The target is an anti-anti-sigma factor from Actinoplanes, or possibly one domain of it: MTTLHVRGEVDLTNRDAFEAAIASRVDTGHDLAIDLSKLTFIDAGGLRALARAAARLEGQGRLLRLSGPSRHLRRLLVLVGLAHLMV

The starting binder is a nanobody: QVQLQESGGGLVQAGGSLRLSCAGSGRFSGIVAVAWFRQAPGKEREFVSSIIWSDGDTVYRDSVKGRFTIARDNAANAVYLQMNSLKPEDTAVYYCAAIDQRSLREYWGQGTQVTVSS

Computed backbone of the complex, before any changes:
């Protein structure tokens, strides 16, 4: 299990960096944990990045897990159908 | 200030198809996603499918993948759920929901009954 720690906001200004950080961990060949405990905001593009990462890892027989989302973010994850990724 | 109204539910035989519509009124600026949920009697409400409003990306629960298709019409503020190969276990009240990205205010429709007979 490799871990990516995310803090602050994920939006248009840093989406490419967010995607690159995910990609580098996917390249390790391990399951991926993303710690959302310091994440305060995520836009539609960031949610798409999480969904695509989950699908890519699942297609390789690997897991994406999301830990520590705020109540605010947890509800957003539920409504867009990513609840199954939460630990 | 978003209002949602579902329609298109009904009684159908197993293997049949239905198309649900979710018509929205009010301001959709700020809505991040629209989703379908369903609730059978005595069960918890469960996620069915969602669509990211701005780019059209979709998510499906595993049990409906390949059978259900969610689509949007941004100009009409509408979302559709095409349900094919229906099974008795798909019987439920289907709700559409929209969520505001920043406030996380949730807007829910009143629901439409889908009944699949064997």
């Amino acid at each position: 299990m490799t871990t990516l720690h995310v803090r602050g906001e994920v939006d248009l200004t840093n989406r490419d960096a967010f995607e690159a950080a995910i990609a580098s961990r996917v390249d390790t060949g391990h399951d991926l944990a993303i710690d959302l405990s310091k994440l305060t905001f995520i836009d539609a593009g960031g949610l798409r990045a999480l969904a695509r990462a989950a699908a890519r890892l699942e297609g390789q027989g690997r897991l994406l897990r999301l830990s520590g989302p705020s109540r605010h973010l947890r509800r957003l994850l539920v409504l867009v159908g990513l609840a199954h990724l939460m630990v | 200030q978003v209002q949602l109204q579902e329609s298109g539910g009904g009684l159908v035989q197993a293997g049949g198809s239905l198309r649900l519509s979710c018509a929205g009124s009010g301001r959709f600026s700020g809505i991040v996603a629209v989703a379908w949920f369903r609730q059978a009697p005595g069960k918890e409400r469960e996620f069915v499918s969602s669509i990211i409003w701005s780019d059209g990306d979709t998510v499906y629960r595993d049990s409906v993948k390949g059978r259900f298709t969610i689509a949007r019409d941004n100009a009409a503020n509408a979302v559709y759920l095409q349900m094919n190969s229906l099974k008795p276990e798909d019987t439920a009240v289907y709700y559409c929901a929209a969520i505001d990205q920043r406030s996380l205010r949730e807007y829910w429709g009143q629901g439409t009954q889908v009944t699949v007979s064997s």

The site combines helical target residues, including Ala44, Arg48, His72, Arg75, Leu76, Leu79 and Val80, with loop residues Phe41, Asp43 and Gly81. Numbering is sequential along each chain, not by an antibody scheme.

All structures and binding effects here come from computation, not experiment. Each round tests one replacement in the template, the best design so far.

## Round 1: R102K

Binder Arg102, in CDR3, rests against target Phe41. Is the R102K variant a weaker or stronger partner?

Prediction: Weaker, it appears. No reliable pose emerges. Lysine keeps the charge but lacks arginine's flat guanidinium group, which may suit the aromatic ring.

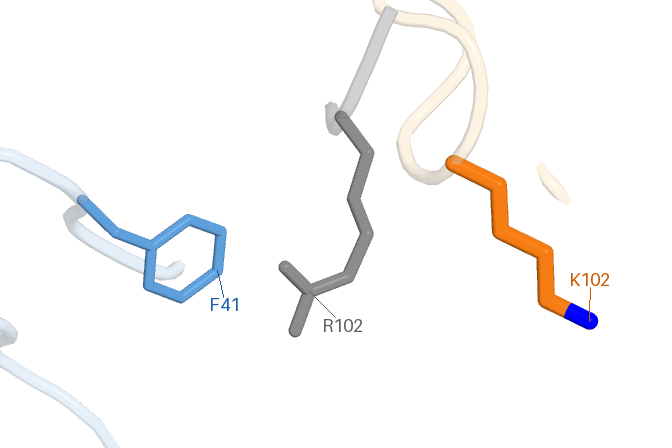
R102K overlaid on the template's pose near Phe41, with the old side chain gray, the new one orange and target residues blue. These views use one predicted model apiece and draw its polar contacts as dashes; only those that persist from model to model count as bonds in the text.

## Round 2: S50L

Binder Ser50, in CDR2, touches target Val80 and hydrogen-bonds to its backbone. How does binding shift, if at all, with S50L?

Prediction: It shifts downward. The variant finds no convincing placement. Leucine cannot make that hydrogen bond and may be too bulky.

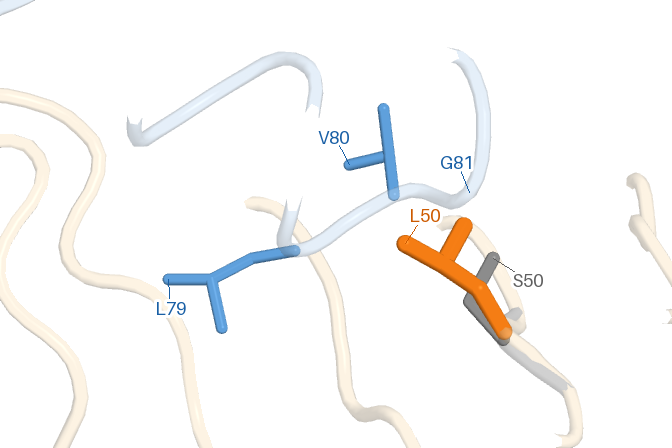
S50L overlaid on the template's pose near Leu79, Val80 and Gly81.

## Round 3: R102Q

The template still has Arg102 against target Phe41. Is R102Q an upgrade?

Prediction: No, a downgrade. The pose is uncertain. Neutral glutamine and charged lysine both fall short, suggesting that arginine's shape matters in this template.

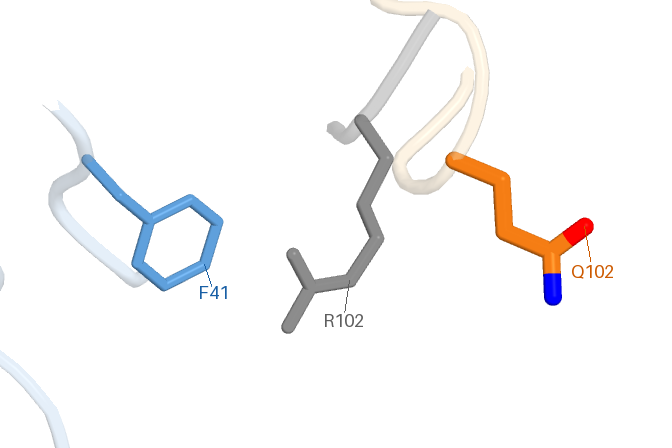
R102Q overlaid on the template's pose near Phe41.

## Round 4: S50T

Binder Ser50 bonds to the target's Val80 backbone through its hydroxyl. Is binding worse or better with S50T?

Prediction: Worse. No dependable pose results, although threonine keeps a hydroxyl. Together with leucine's result, this suggests little room beyond serine.

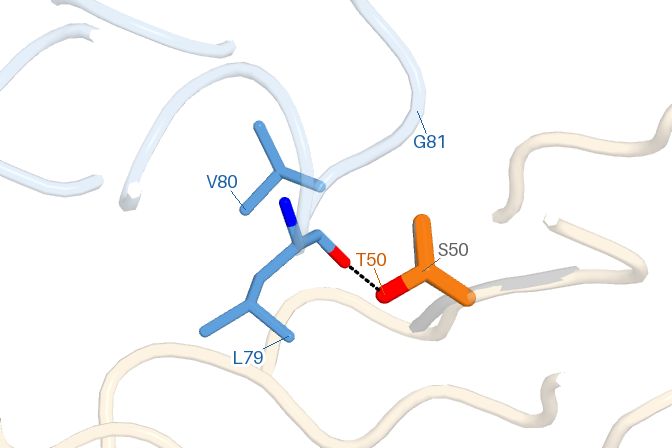
S50T beside Leu79, Val80 and Gly81.

## Round 5: V32G

Binder Val32, in CDR1, leans on target Ala44. Is V32G affinity-enhancing, affinity-reducing or neutral?

Prediction: Affinity-reducing. The model settles on no clear pose. Glycine removes a nonpolar side chain and may also loosen the loop.

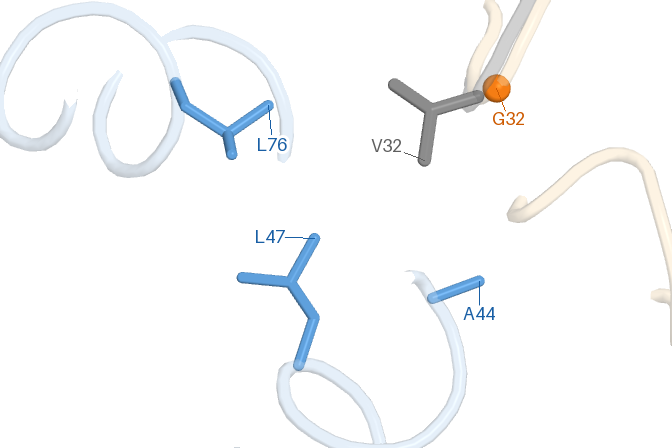
V32G overlaid on the template's pose near Ala44, Leu47 and Leu76.

## Round 6: I52V

Binder Ile52, in CDR2, also touches target Ala44. Does the I52V variant outperform the template?

Prediction: No, it underperforms. Its placement is unreliable. Valine is one carbon shorter and perhaps cannot reach the helix as well.

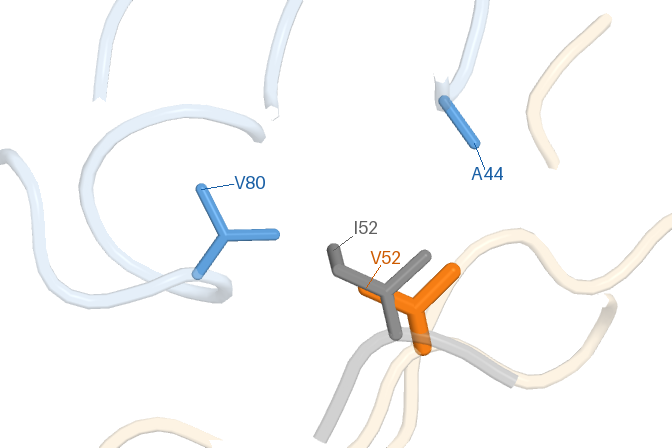
I52V beside Ala44 and Val80.

## Round 7: L104A

Binder Leu104, in CDR3, lies against target His72 and Leu76. Does L104A make a weaker or stronger partner?

Prediction: Much stronger, it appears, and this becomes the template. Ala104 touches target His72 and Arg75. Binder Ala35 reaches Leu79, Ile99 reaches Arg75, and the Gln101 backbone hydrogen-bonds to His72. Binder Arg102 leaves Phe41, and Glu106 leaves Leu79. Removing the branched leucine probably lets CDR3 settle differently along the helix.

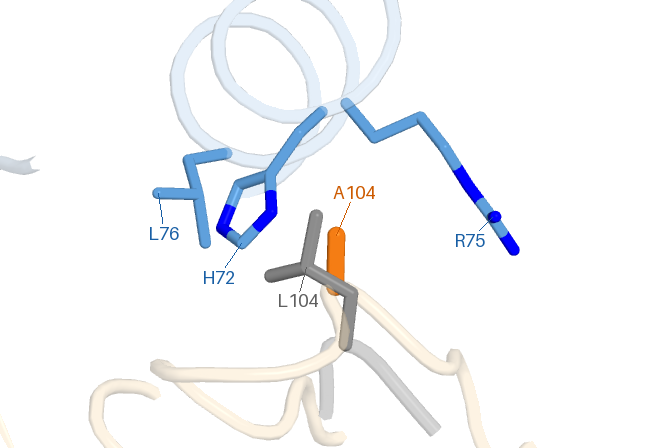
L104A beside His72, Arg75 and Leu76.

## Round 8: S103D

Binder Ser103 only grazes target His72. Which way, if any, does S103D shift binding?

Prediction: Sharply downward. No trustworthy pose remains. So faint a contact does not explain the drop, though a negative charge may disturb the loop.

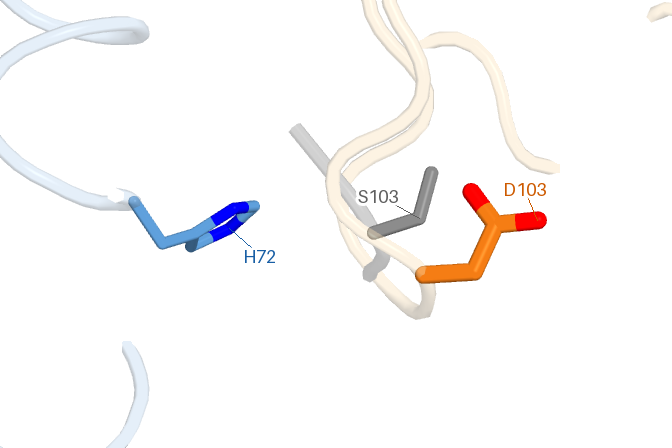
S103D beside His72.

## Round 9: I99Y

Binder Ile99, in CDR3, nestles against target Arg75, Leu76 and Leu79. Is I99Y an upgrade?

Prediction: No, a downgrade. Tyr99 keeps both leucine contacts and hydrogen-bonds to the target's His72 backbone, but loses Arg75. Binder Ile52 gains Ala44, while Val32 loses it and Gln101 loses its packing on Asp43. The larger ring may nudge the binder out of position, outweighing the new bond.

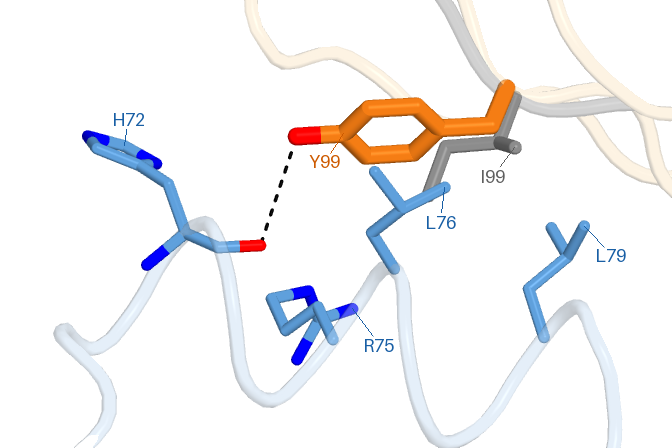
I99Y beside His72, Arg75, Leu76 and Leu79.

## Round 10: R102K

In this template, binder Arg102 hydrogen-bonds to target His72 through its backbone. Is binding now worse or better with R102K?

Prediction: Neither; about the same, so the template stays. Lys102 keeps the backbone bond. Unlike in round 1, there is no Phe41 contact to lose, which may explain the tolerance.

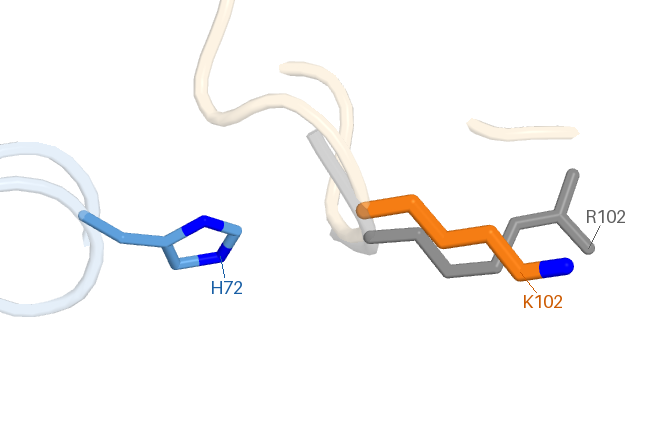
R102K beside His72.

## Round 11: S103F

Binder Ser103 still sits at the fringe of target His72. Does S103F enhance affinity, reduce it or leave it alone?

Prediction: Strongly affinity-reducing. The pose becomes uncertain. The contacts offer no explanation, but a large nonpolar ring may not fit this turn of CDR3.

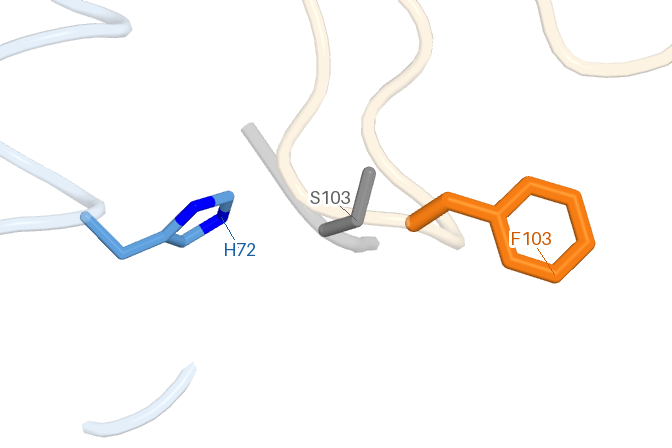
S103F beside His72.

## Round 12: D57T

Binder Asp57, in CDR2, rests on target Arg48 and forms salt bridges with Arg48 and Arg52. Does the D57T variant outperform the template?

Prediction: Yes, by a wide margin, and it is carried forward. Thr57 gives up both salt bridges but still touches Arg48. Binder Ile52 gains target Leu47 and Arg48, and binder Arg102 returns to Phe41. Exposed salt bridges often contribute little because water competes for the charges, so closer packing plausibly matters more here.

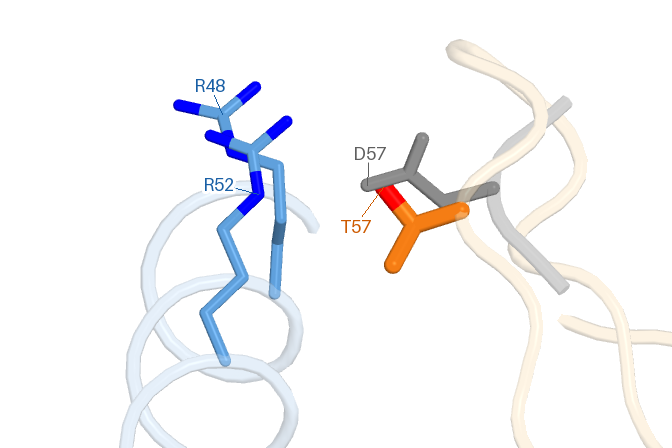
D57T beside Arg48 and Arg52.

## Round 13: A33V

Binder Ala33, in CDR1, just brushes target Leu79 and Val80. Is the A33V variant a weaker or stronger partner?

Prediction: Stronger, it appears, making it the new template. Val33 presses against both residues, while binder Ile52 gains Val80 and Glu106 regains Leu79. The extra methyl groups likely fill a gap over this hydrophobic patch.

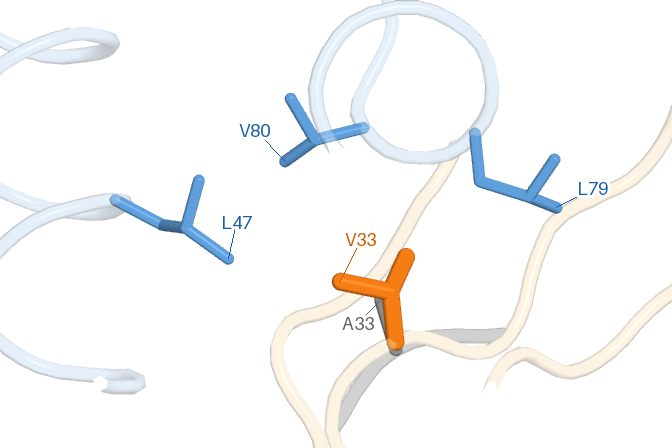
A33V beside Leu47, Leu79 and Val80.

## Round 14: A104H

Binder Ala104 touches target His72 and Arg75. How, if at all, does binding shift with A104H?

Prediction: It hardly shifts, and alanine stays. His104 touches and hydrogen-bonds to target His72, and binder Glu106 packs against Arg75. However, binder Gln101 and Arg102 lose their backbone bonds to His72, and Ala35 leaves Leu79. Gains and losses seem to cancel, so size alone probably does not explain leucine's poorer showing.

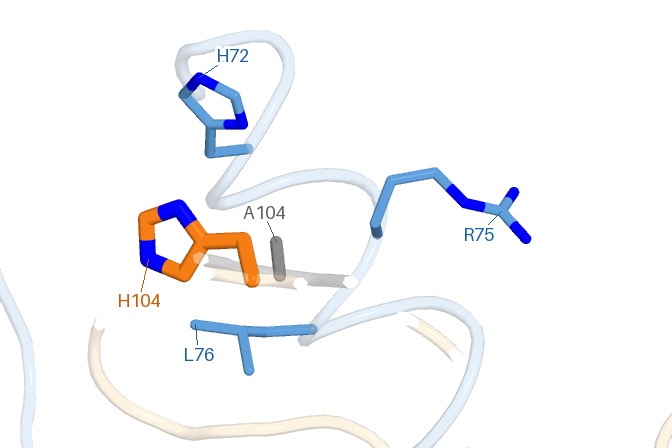
A104H beside His72, Arg75 and Leu76.

## Round 15: Q101Y

Binder Gln101 touches target Phe41 and Asp43, hydrogen-bonds to the Ala44 backbone, and bonds to His72 through its own backbone. Is Q101Y an upgrade?

Prediction: No, a downgrade. Tyr101 keeps Phe41 and the His72 bond but loses Asp43 and the Ala44 bond. Glutamine's slender, amide-tipped side chain likely suits this partly polar spot better than a ring.

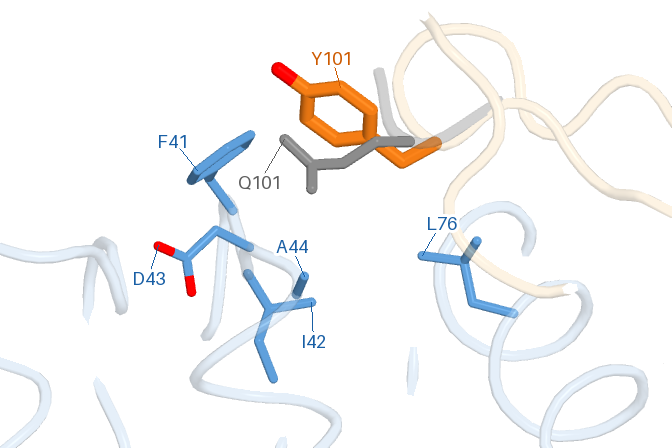
Q101Y beside Phe41, Ile42, Asp43, Ala44 and Leu76.

## Round 16: S103N

Binder Ser103 makes only glancing contact with target His72. Is binding worse or better with S103N?

Prediction: Neither; essentially unchanged, so serine stays. Asn103 has no lasting target contact. Binder Ala35 leaves Leu79, Ala104 leaves Arg75, and Arg102 loses its His72 bond, with little apparent cost. Given the aspartate and phenylalanine results, this position may need a small, uncharged polar residue for the loop's sake.

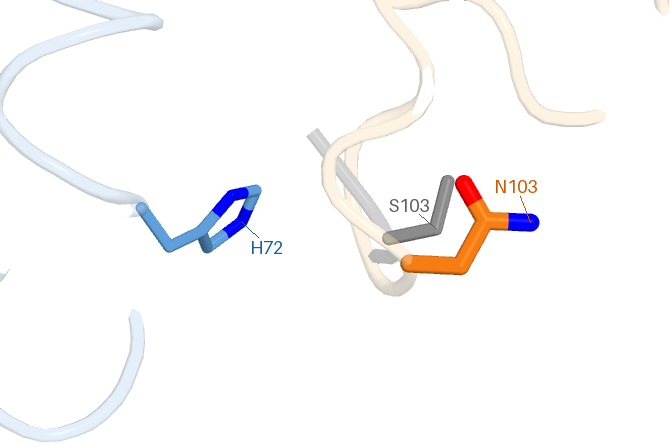
S103N beside His72.

## What the target wants

The best design combines L104A, D57T and A33V. It has a confidently modelled interface and is predicted to bind far better than the starting nanobody.

Its sequence is: QVQLQESGGGLVQAGGSLRLSCAGSGRFSGIVVVAWFRQAPGKEREFVSSIIWSDGTTVYRDSVKGRFTIARDNAANAVYLQMNSLKPEDTAVYYCAAIDQRSAREYWGQGTQVTVSS

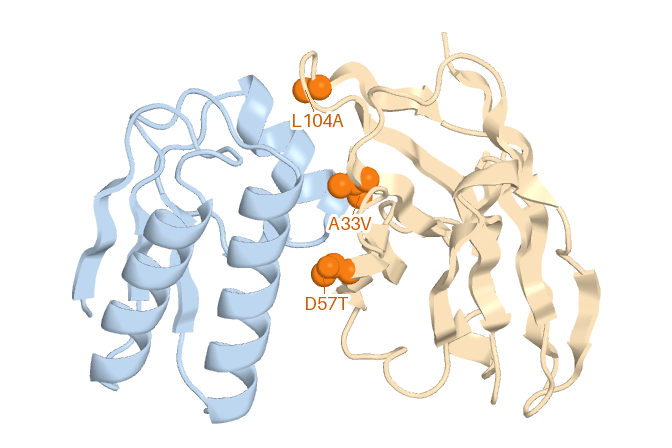
The final complex, with the target pale blue, the binder pale orange and side chains that differ from the start as orange spheres.

The predictions favor close nonpolar packing around target Leu79 and Val80, supplied by binder Val33, Ala35, Phe37, Phe47, Ile52 and Ile99. Val32 and Ile52 cover the helix bearing target Ala44 and Leu47. Two polar residues appear to anchor the binder: Ser50 at the target's Val80 backbone and Gln101 at its Ala44 backbone. Near target Arg48, threonine is preferred to aspartate at binder position 57, while Asp55 retains a salt bridge. Beside target His72, alanine or histidine suits binder position 104, and serine or asparagine suits 103.

The predictions argue against shrinking binder Val32 or Ile52, enlarging Ser50, and placing tyrosine at 99 or 101, aspartate or phenylalanine at 103, or leucine at 104. Arginine is the safer choice at 102, where tolerance for lysine depends on the template.